# Mutating a minibinder against a PIN domain-containing protein

The target is a PIN domain-containing protein from Actinomycetota.

Target sequence: MLILDSGGLSRLSQRTRRAAALIAALRDENLWPPVVPTVVIAESTSGAARTDTNVNRLLKSCDVETIVPETTARRAGYLRARAGAGSAVDALLVAMAEPGGTVLTGDRADLEALAAHAQGVVVEVV

Starting minibinder: MSSTRKERLTSKIGIARFVASFLDYYFDHPDGRHSGAVQEELSRLKAYLREQGYTALLEAVQAV

Computed backbone of the complex, before any changes:
């Protein structure tokens, strides 16, 4: 399972050779399509169609996850308390990736702090 | 186990960044793309991607 935070979603949505090569690498690793939780969409879109164009285009090839079970939310709270870092969304992403999933981000610091308390979660920067 | 998967992913992302940087150079320097050194580097990159089985990355390089 591959999960995008708002930084990962934004960077992969750009119309650049870098984003295209990163997506190609993820396909070669069998990590495509990624999962995008709806809380990440809330962080990444404004509702202005011109501003959201690239993100909306990428989301068409992503799996949008609409469900956050209570057990996952409580796990996120535990991770956040132990790490002493990260937002509620960061902790939810790490909890959703457990066990053995990957979170792609633009900034690894908070997510790695959370992942240190999680089971087999990999954080990578794109 | 997870560290091995992390190492493969980190390495693949690094290769993707290198591919992107090389292609940006290749298109930004049209006179340079005819040089023997640039053509050799492109050939080595394609051969490496093919040998490693990086099919999607190879297709991205060949599309240019």
């Amino acid at each position: 399972m591959l999960i995008l935070d708002s930084g990962g979603l934004s960077r992969l949505s750009q119309r650049t050779r870098r984003a295209a090569a990163l997506i190609a690498a993820l396909r070669d690793e069998n990590l495509w399509p990624p999962v995008v939780p709806t809380v990440v969409i809330a962080e990444s879109t404004s509702g202005a169609a011109r501003t959201d164009t690239n993100v909306n285009r990428l989301l068409k090839s992503c799996d949008v996850e609409t469900i956050v079970p209570e057990t996952t939310a409580r796990r996120a709270g535990y991770l956040r308390a132990r790490a002493g870092a990260g937002s509620a969304v960061d902790a939810l992403l790490v909890a959703m990736a457990e066990p053995g999933g990957t979170v792609l981000t633009g900034d690894r610091a908070d997510l790695e702090a959370l992942a240190a308390h999680a089971q087999g979660v990999v954080v990578e920067v794109v | 186990m997870s560290s091995t998967r992390k190492e493969r992913l980190t390495s693949k992302i690094g290769i993707a960044r290198f591919v992107a940087s090389f292609l940006d150079y290749y298109f930004d320097h049209p006179d340079g793309r005819h040089s023997g050194a640039v053509q050799e580097e492109l050939s080595r990159l394609k051969a490496y991607l093919r040998e490693q089985g990086y099919t999607a990355l190879l297709e991205a390089v060949q599309a240019v």

Nothing here has been measured: every structure and every effect on binding comes from a computational prediction.

## Trial 1: T10H

T10, in the binder's first helix, hydrogen bonds to E124 on a strand of the target. When T10H is modeled, it appears to enhance binding, and it becomes the running best.

Histidine keeps the hydrogen bond and also rests against E124. That extra contact from the larger ring may explain the gain in this setting.

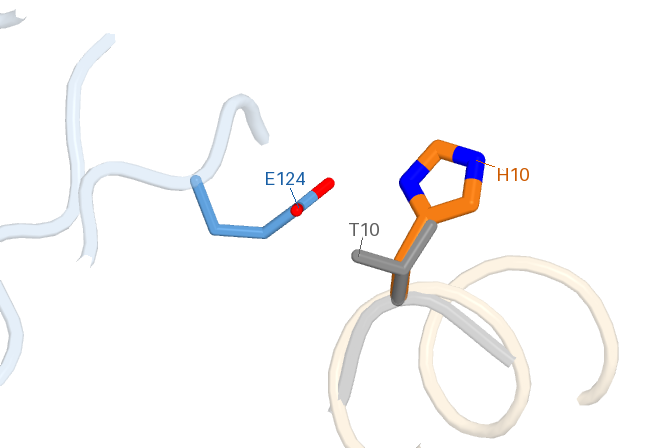
T10H beside the target's E124, with the old side chain in gray, the new one in orange and target residues in blue. The close-ups each come from a single predicted structure, whose polar contacts are dashed; only those that persist from model to model count as bonds in the text.

## Trial 2: H10Q + D24W + L57F

The binder's H10 bonds to the target's E124, and D24 forms a salt bridge with the target's R17. L57, in the third helix, lies against the target's A21, A24 and A25, with a backbone hydrogen bond to D28.

This variant is predicted to bind far less strongly and is dropped. No reliable binding position emerges. Tryptophan cannot make the salt bridge and phenylalanine may crowd the alanines, but the three effects cannot be separated.

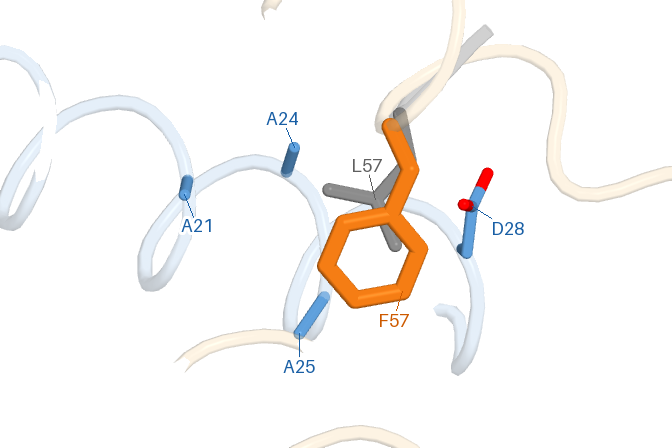
L57F with the target's A21, A24, A25 and D28.

## Trial 3: Y54F

Y54 sits in a binder loop and only grazes the target's D28. From what the model says, Y54F likely has little effect on binding, so the running best stands.

Phenylalanine brushes D28 just as lightly, suggesting that the tyrosine hydroxyl contributes little.

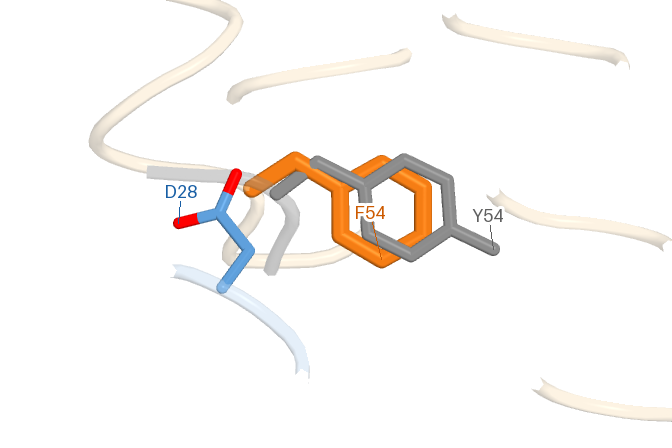
Y54F near the target's D28.

## Trial 4: I13K + L23I + F27E

Along the binder's first helix, I13 contacts the target's L22, L23 skims the target's R17, and F27 leans on that same arginine. With these mutations, affinity is expected to fall sharply, and they are discarded.

The complex is too uncertain to read contacts from. Placing a charged lysine against hydrophobic L22 is one plausible cost, though it is not tested alone.

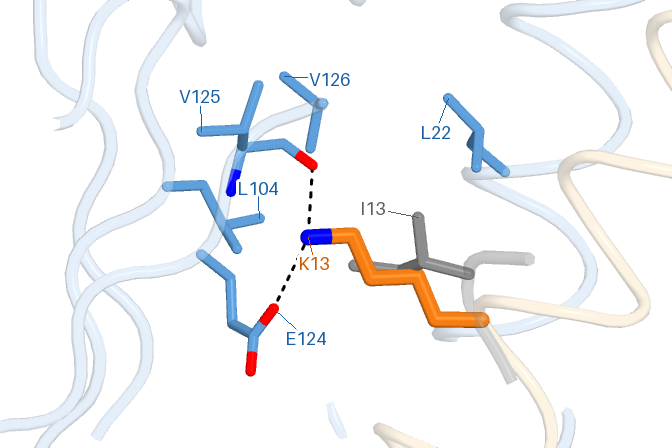
I13K with the target's L22, L104 and E124.

## Trial 5: R5Y + H10K + Y54N

The binder's R5 hydrogen bonds to the target's T102 and the backbone of G100 and G120, and touches V122. H10 bonds to E124, while Y54 hardly reaches D28.

The modeled combination appears to impair binding severely and is set aside. It has no dependable placement on the target. Tyrosine may be unable to replace arginine's several hydrogen bond donors, but the other mutations could also matter.

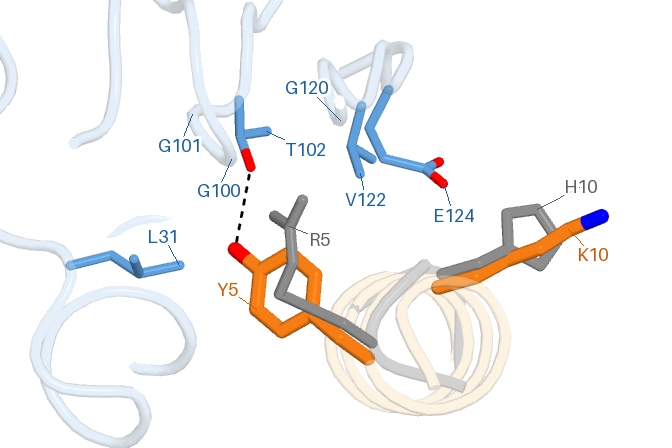
R5Y and H10K with the target's G100, T102, G120, V122 and E124.

## Trial 6: I13L + Y54A + T55P + A56E

The binder's I13 touches the target's L22, and Y54 grazes D28. At the start of the third helix, T55 and A56 make backbone hydrogen bonds to D28, and A56 also meets the target's A24.

This variant is predicted to bind more strongly, and all four mutations enter the running best. L13 now reaches the target's L26 and E124 as well as L22. P55 trades its hydrogen bond for a close fit against D28, while E56 keeps its bond and lies along A24, R27 and D28. A54 remains peripheral, and the binder's R17 no longer rests against the target's R18.

Leucine may fill the hydrophobic patch better, and proline often suits the start of a helix, but no single mutation can claim the gain.

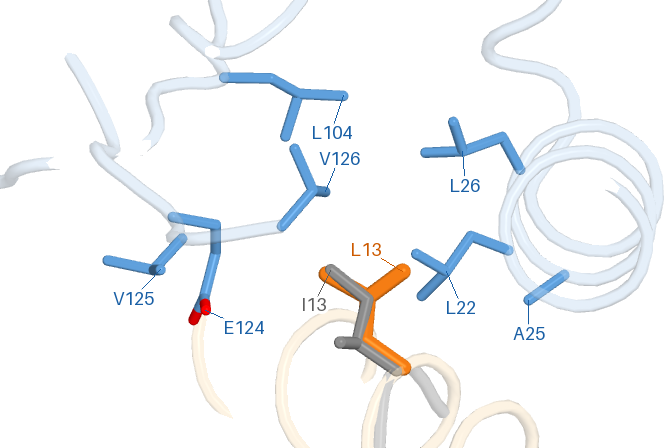
I13L with the target's L22, L26 and E124.

## Trial 7: R5K + D24N + P55Q + L57K

The binder's R5 bonds to the target's G100, G120 and T102, and D24 pairs with the target's R17. P55 and L57 both engage D28, with L57 also covering A21, A24 and A25.

The model suggests that this set greatly diminishes binding, so it is not kept. The prediction settles on no clear arrangement. Neutralizing D24 and putting a charge on the alanine patch are both possible causes.

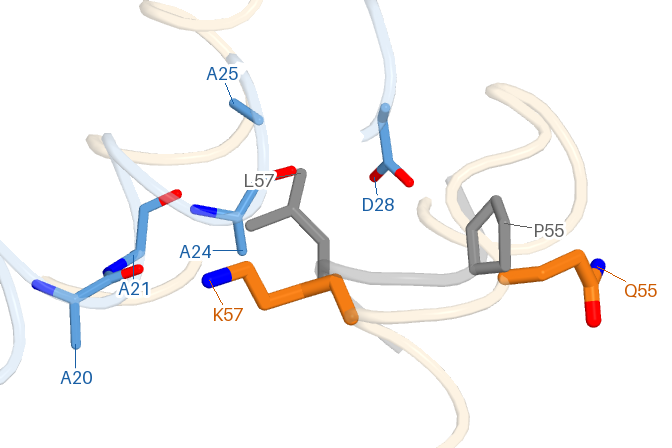
L57K and P55Q laid onto the earlier design's pose, with the target's A21, A24, A25 and D28.

## Trial 8: R8E + L9Q + D24E

The binder's R8 forms a salt bridge with the target's E29, L9 nestles against L31 and E124, and D24 pairs with the target's R17. Given these changes, predicted affinity drops steeply, and the running best is retained.

Neither E8 nor Q9 keeps a steady contact, and E24 merely brushes the target's R18. The binder's R17 gains a salt bridge with E124, but R5, K12 and L13 lose their contacts with the target's G100, A25 and L22, respectively. Repulsion from E29 and the loss of a hydrophobic anchor may together unseat the helix.

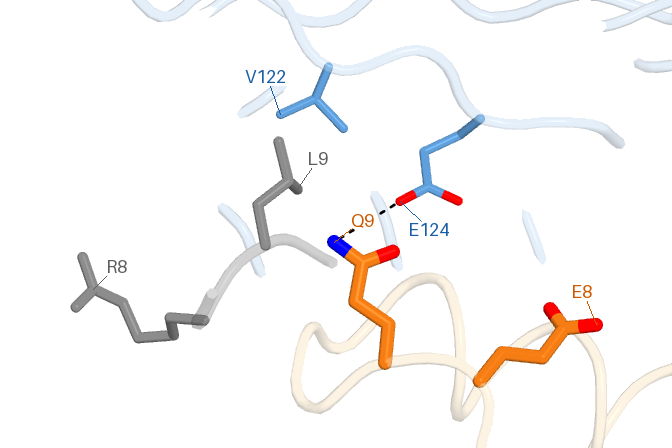
L9Q and R8E, with the old binder laid onto the new pose, near the target's V122 and E124.

## Trial 9: L9W + A16V + L57F

The binder's L9 meets the target's L31 and E124, A16 sits against A21 and L22, and L57 covers the alanine patch beside D28. Modeled together, these mutations appear to weaken binding greatly, and none is carried forward.

The model cannot place this binder with confidence. All three side chains grow, so crowding is a reasonable guess.

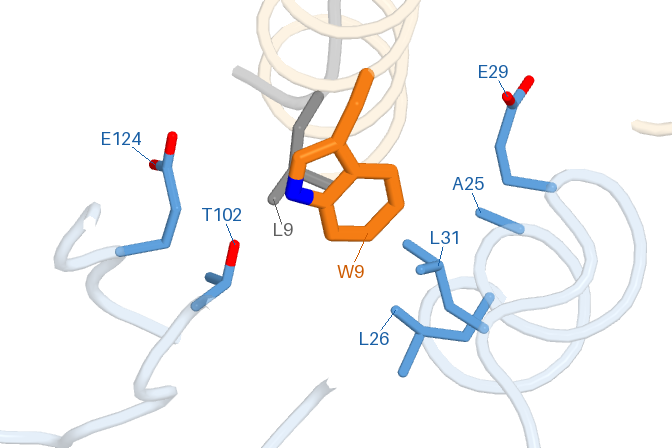
L9W with the target's L26, E29, L31 and E124.

## Trial 10: K12R + L13R + A16R + E56R

The binder's K12 touches the target's A25 and pairs with E29. L13 and A16 share the target's L22, and E56 lies along A24, R27 and D28.

The four-arginine variant is expected to bind much less strongly and is rejected. No trustworthy complex results. Positions 13 and 16 would push large, charged groups into a nonpolar patch, and R56 might repel the target's R27.

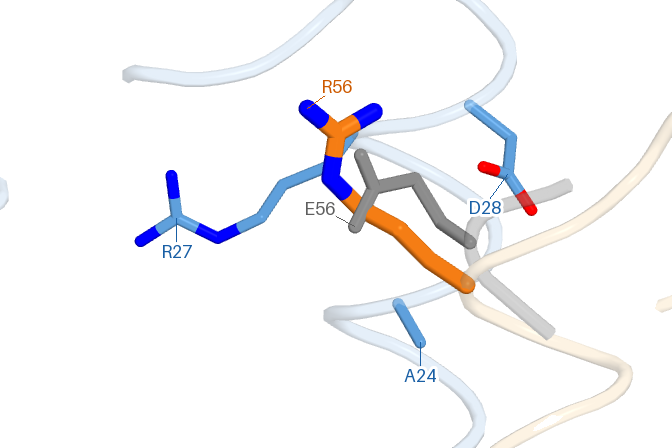
E56R with the target's A24, R27 and D28.

## Trial 11: E7Q + I15M + A60M

E7 and I15 in the binder's first helix and A60 in its third make no lasting contact with the target. According to the model, this trio likely enhances binding, and it becomes the running best.

Q7 and M15 still make no steady contact, but M60 reaches the target's A20 and A21. A long, flexible, nonpolar side chain suits that shallow surface, making M60 the likeliest contributor, although indirect effects from the other two remain possible.

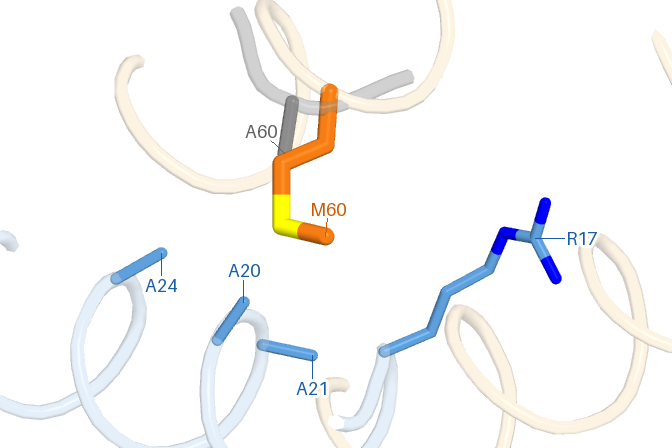
A60M with the target's R17, A20, A21 and A24.

## Trial 12: A16V

The binder's A16 sits against A21 and L22 on the target's helix. With valine here, affinity is predicted to decrease sharply, so alanine stays.

V16 touches the same two residues, but the binder shifts. L13 loses the target's L22 and L26, and L9 loses E124. New contacts from the binder's M1, K6 and M60 evidently do not compensate. The likely explanation is that two extra methyl groups wedge the helices apart, which would also fit the earlier variants with valine or arginine here.

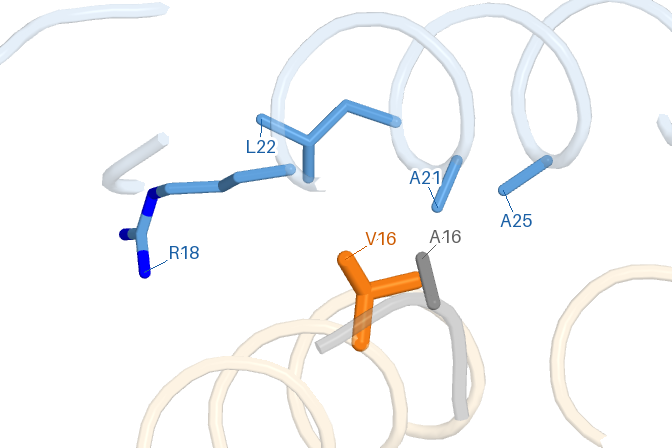
A16V with the target's R18, A21, L22 and A25.

## Trial 13: F27H

The binder's F27 leans on the target's R17. In the model, F27H appears to leave binding essentially unaffected, and it is not adopted.

Histidine keeps that contact, so either flat ring seems adequate beside the arginine.

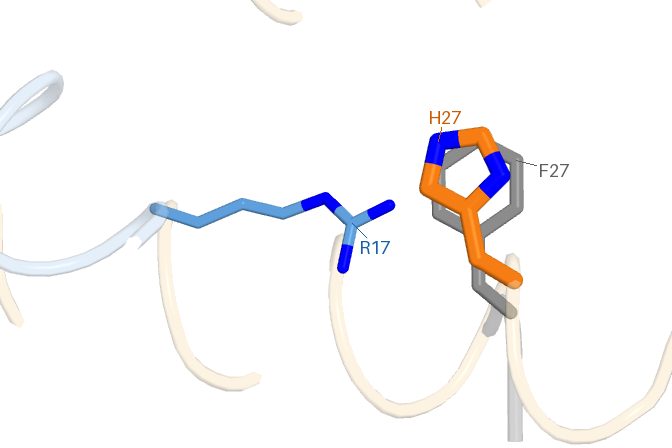
F27H beside the target's R17.

## Trial 14: K6E

The binder's K6 rests on V122 in a target strand. The K6E variant is predicted to bind about as strongly, leaving the running best unchanged.

Glutamate also rests on V122. The contact likely depends on the side chain's carbon stem more than on its charge.

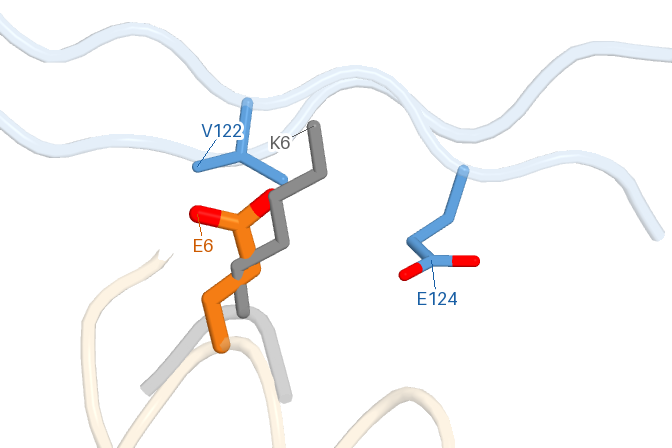
K6E with the target's V122 and E124.

## Trial 15: H10T

The binder's H10 lies against the target's E124 and hydrogen bonds to it. By the model's account, returning to threonine likely makes little difference to binding, and H10 stays.

T10 keeps the hydrogen bond without the extra packing, while the binder's K6 gains a salt bridge with E124. That may compensate, so histidine's earlier advantage seems to depend on its surroundings.

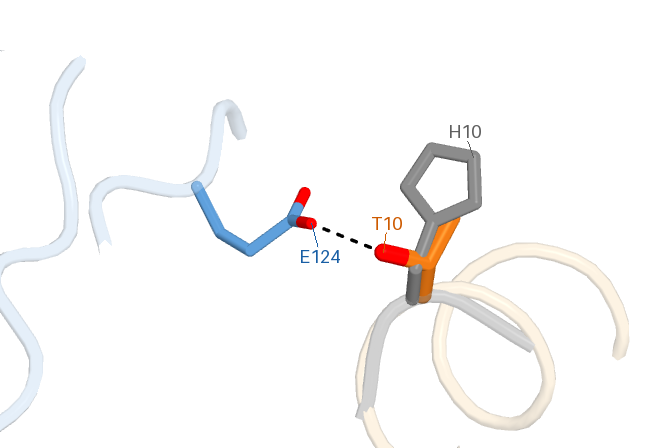
H10T beside the target's E124.

## Trial 16: K6S + R8H + F27V + M60Q

The binder's K6 touches the target's V122, R8 pairs with E29, F27 meets the target's R17, and M60 covers A20 and A21. With all four replaced, affinity is expected to decrease, and the running best is kept.

S6 only skims V122 and E124, H8 loses the salt bridge, and Q60 retains just A20. V27 still touches the target's R17, against which the binder's D24 now also rests. Several small losses probably add up.

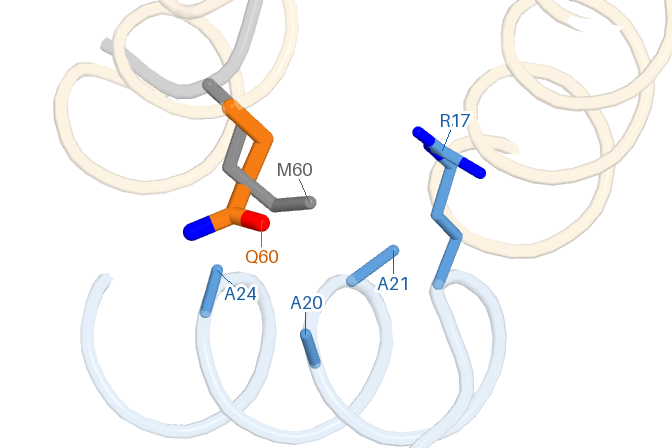
M60Q with the target's R17, A20, A21 and A24.

## The best design

The design from trial 11 is the best overall, carrying E7Q + T10H + I13L + I15M + Y54A + T55P + A56E + A60M. Its modeled interface is confident, and it is predicted to bind far better than the starting design.

Final sequence: MSSTRKQRLHSKLGMARFVASFLDYYFDHPDGRHSGAVQEELSRLKAYLREQGAPELLEMVQAV

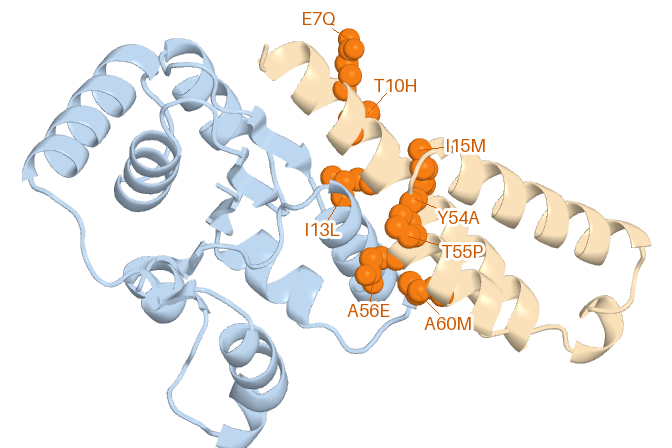
The final complex, with the target in pale blue, the binder in pale orange and side chains that differ from the start as orange spheres.

## What this target wants

The predictions favor a close, nonpolar fit along the target's helix from A20 to L26 and at nearby L31. Leucines at binder positions 9, 13 and 57 supply it, and methionine at 60 extends it. Position 16 should stay small: even valine alone brings a large predicted loss.

Around that core, the favored design matches the target's charges, with the binder's R8 and K12 facing E29 and its D24 facing the target's R17. R5 bonds to the target's backbone at G100, position 10 needs a hydrogen bonding partner for E124 such as histidine or threonine, and P55, E56 and L57 gather around D28. Positions 6, 27 and 54 each tolerate a substitution.

The predictions argue against charged side chains at 13, 16 and 57, bulky aromatics at 9 and 57, and disrupting the salt bridges at 8 and 24. These warnings come from combined mutations, so they are less certain than the case for alanine at 16.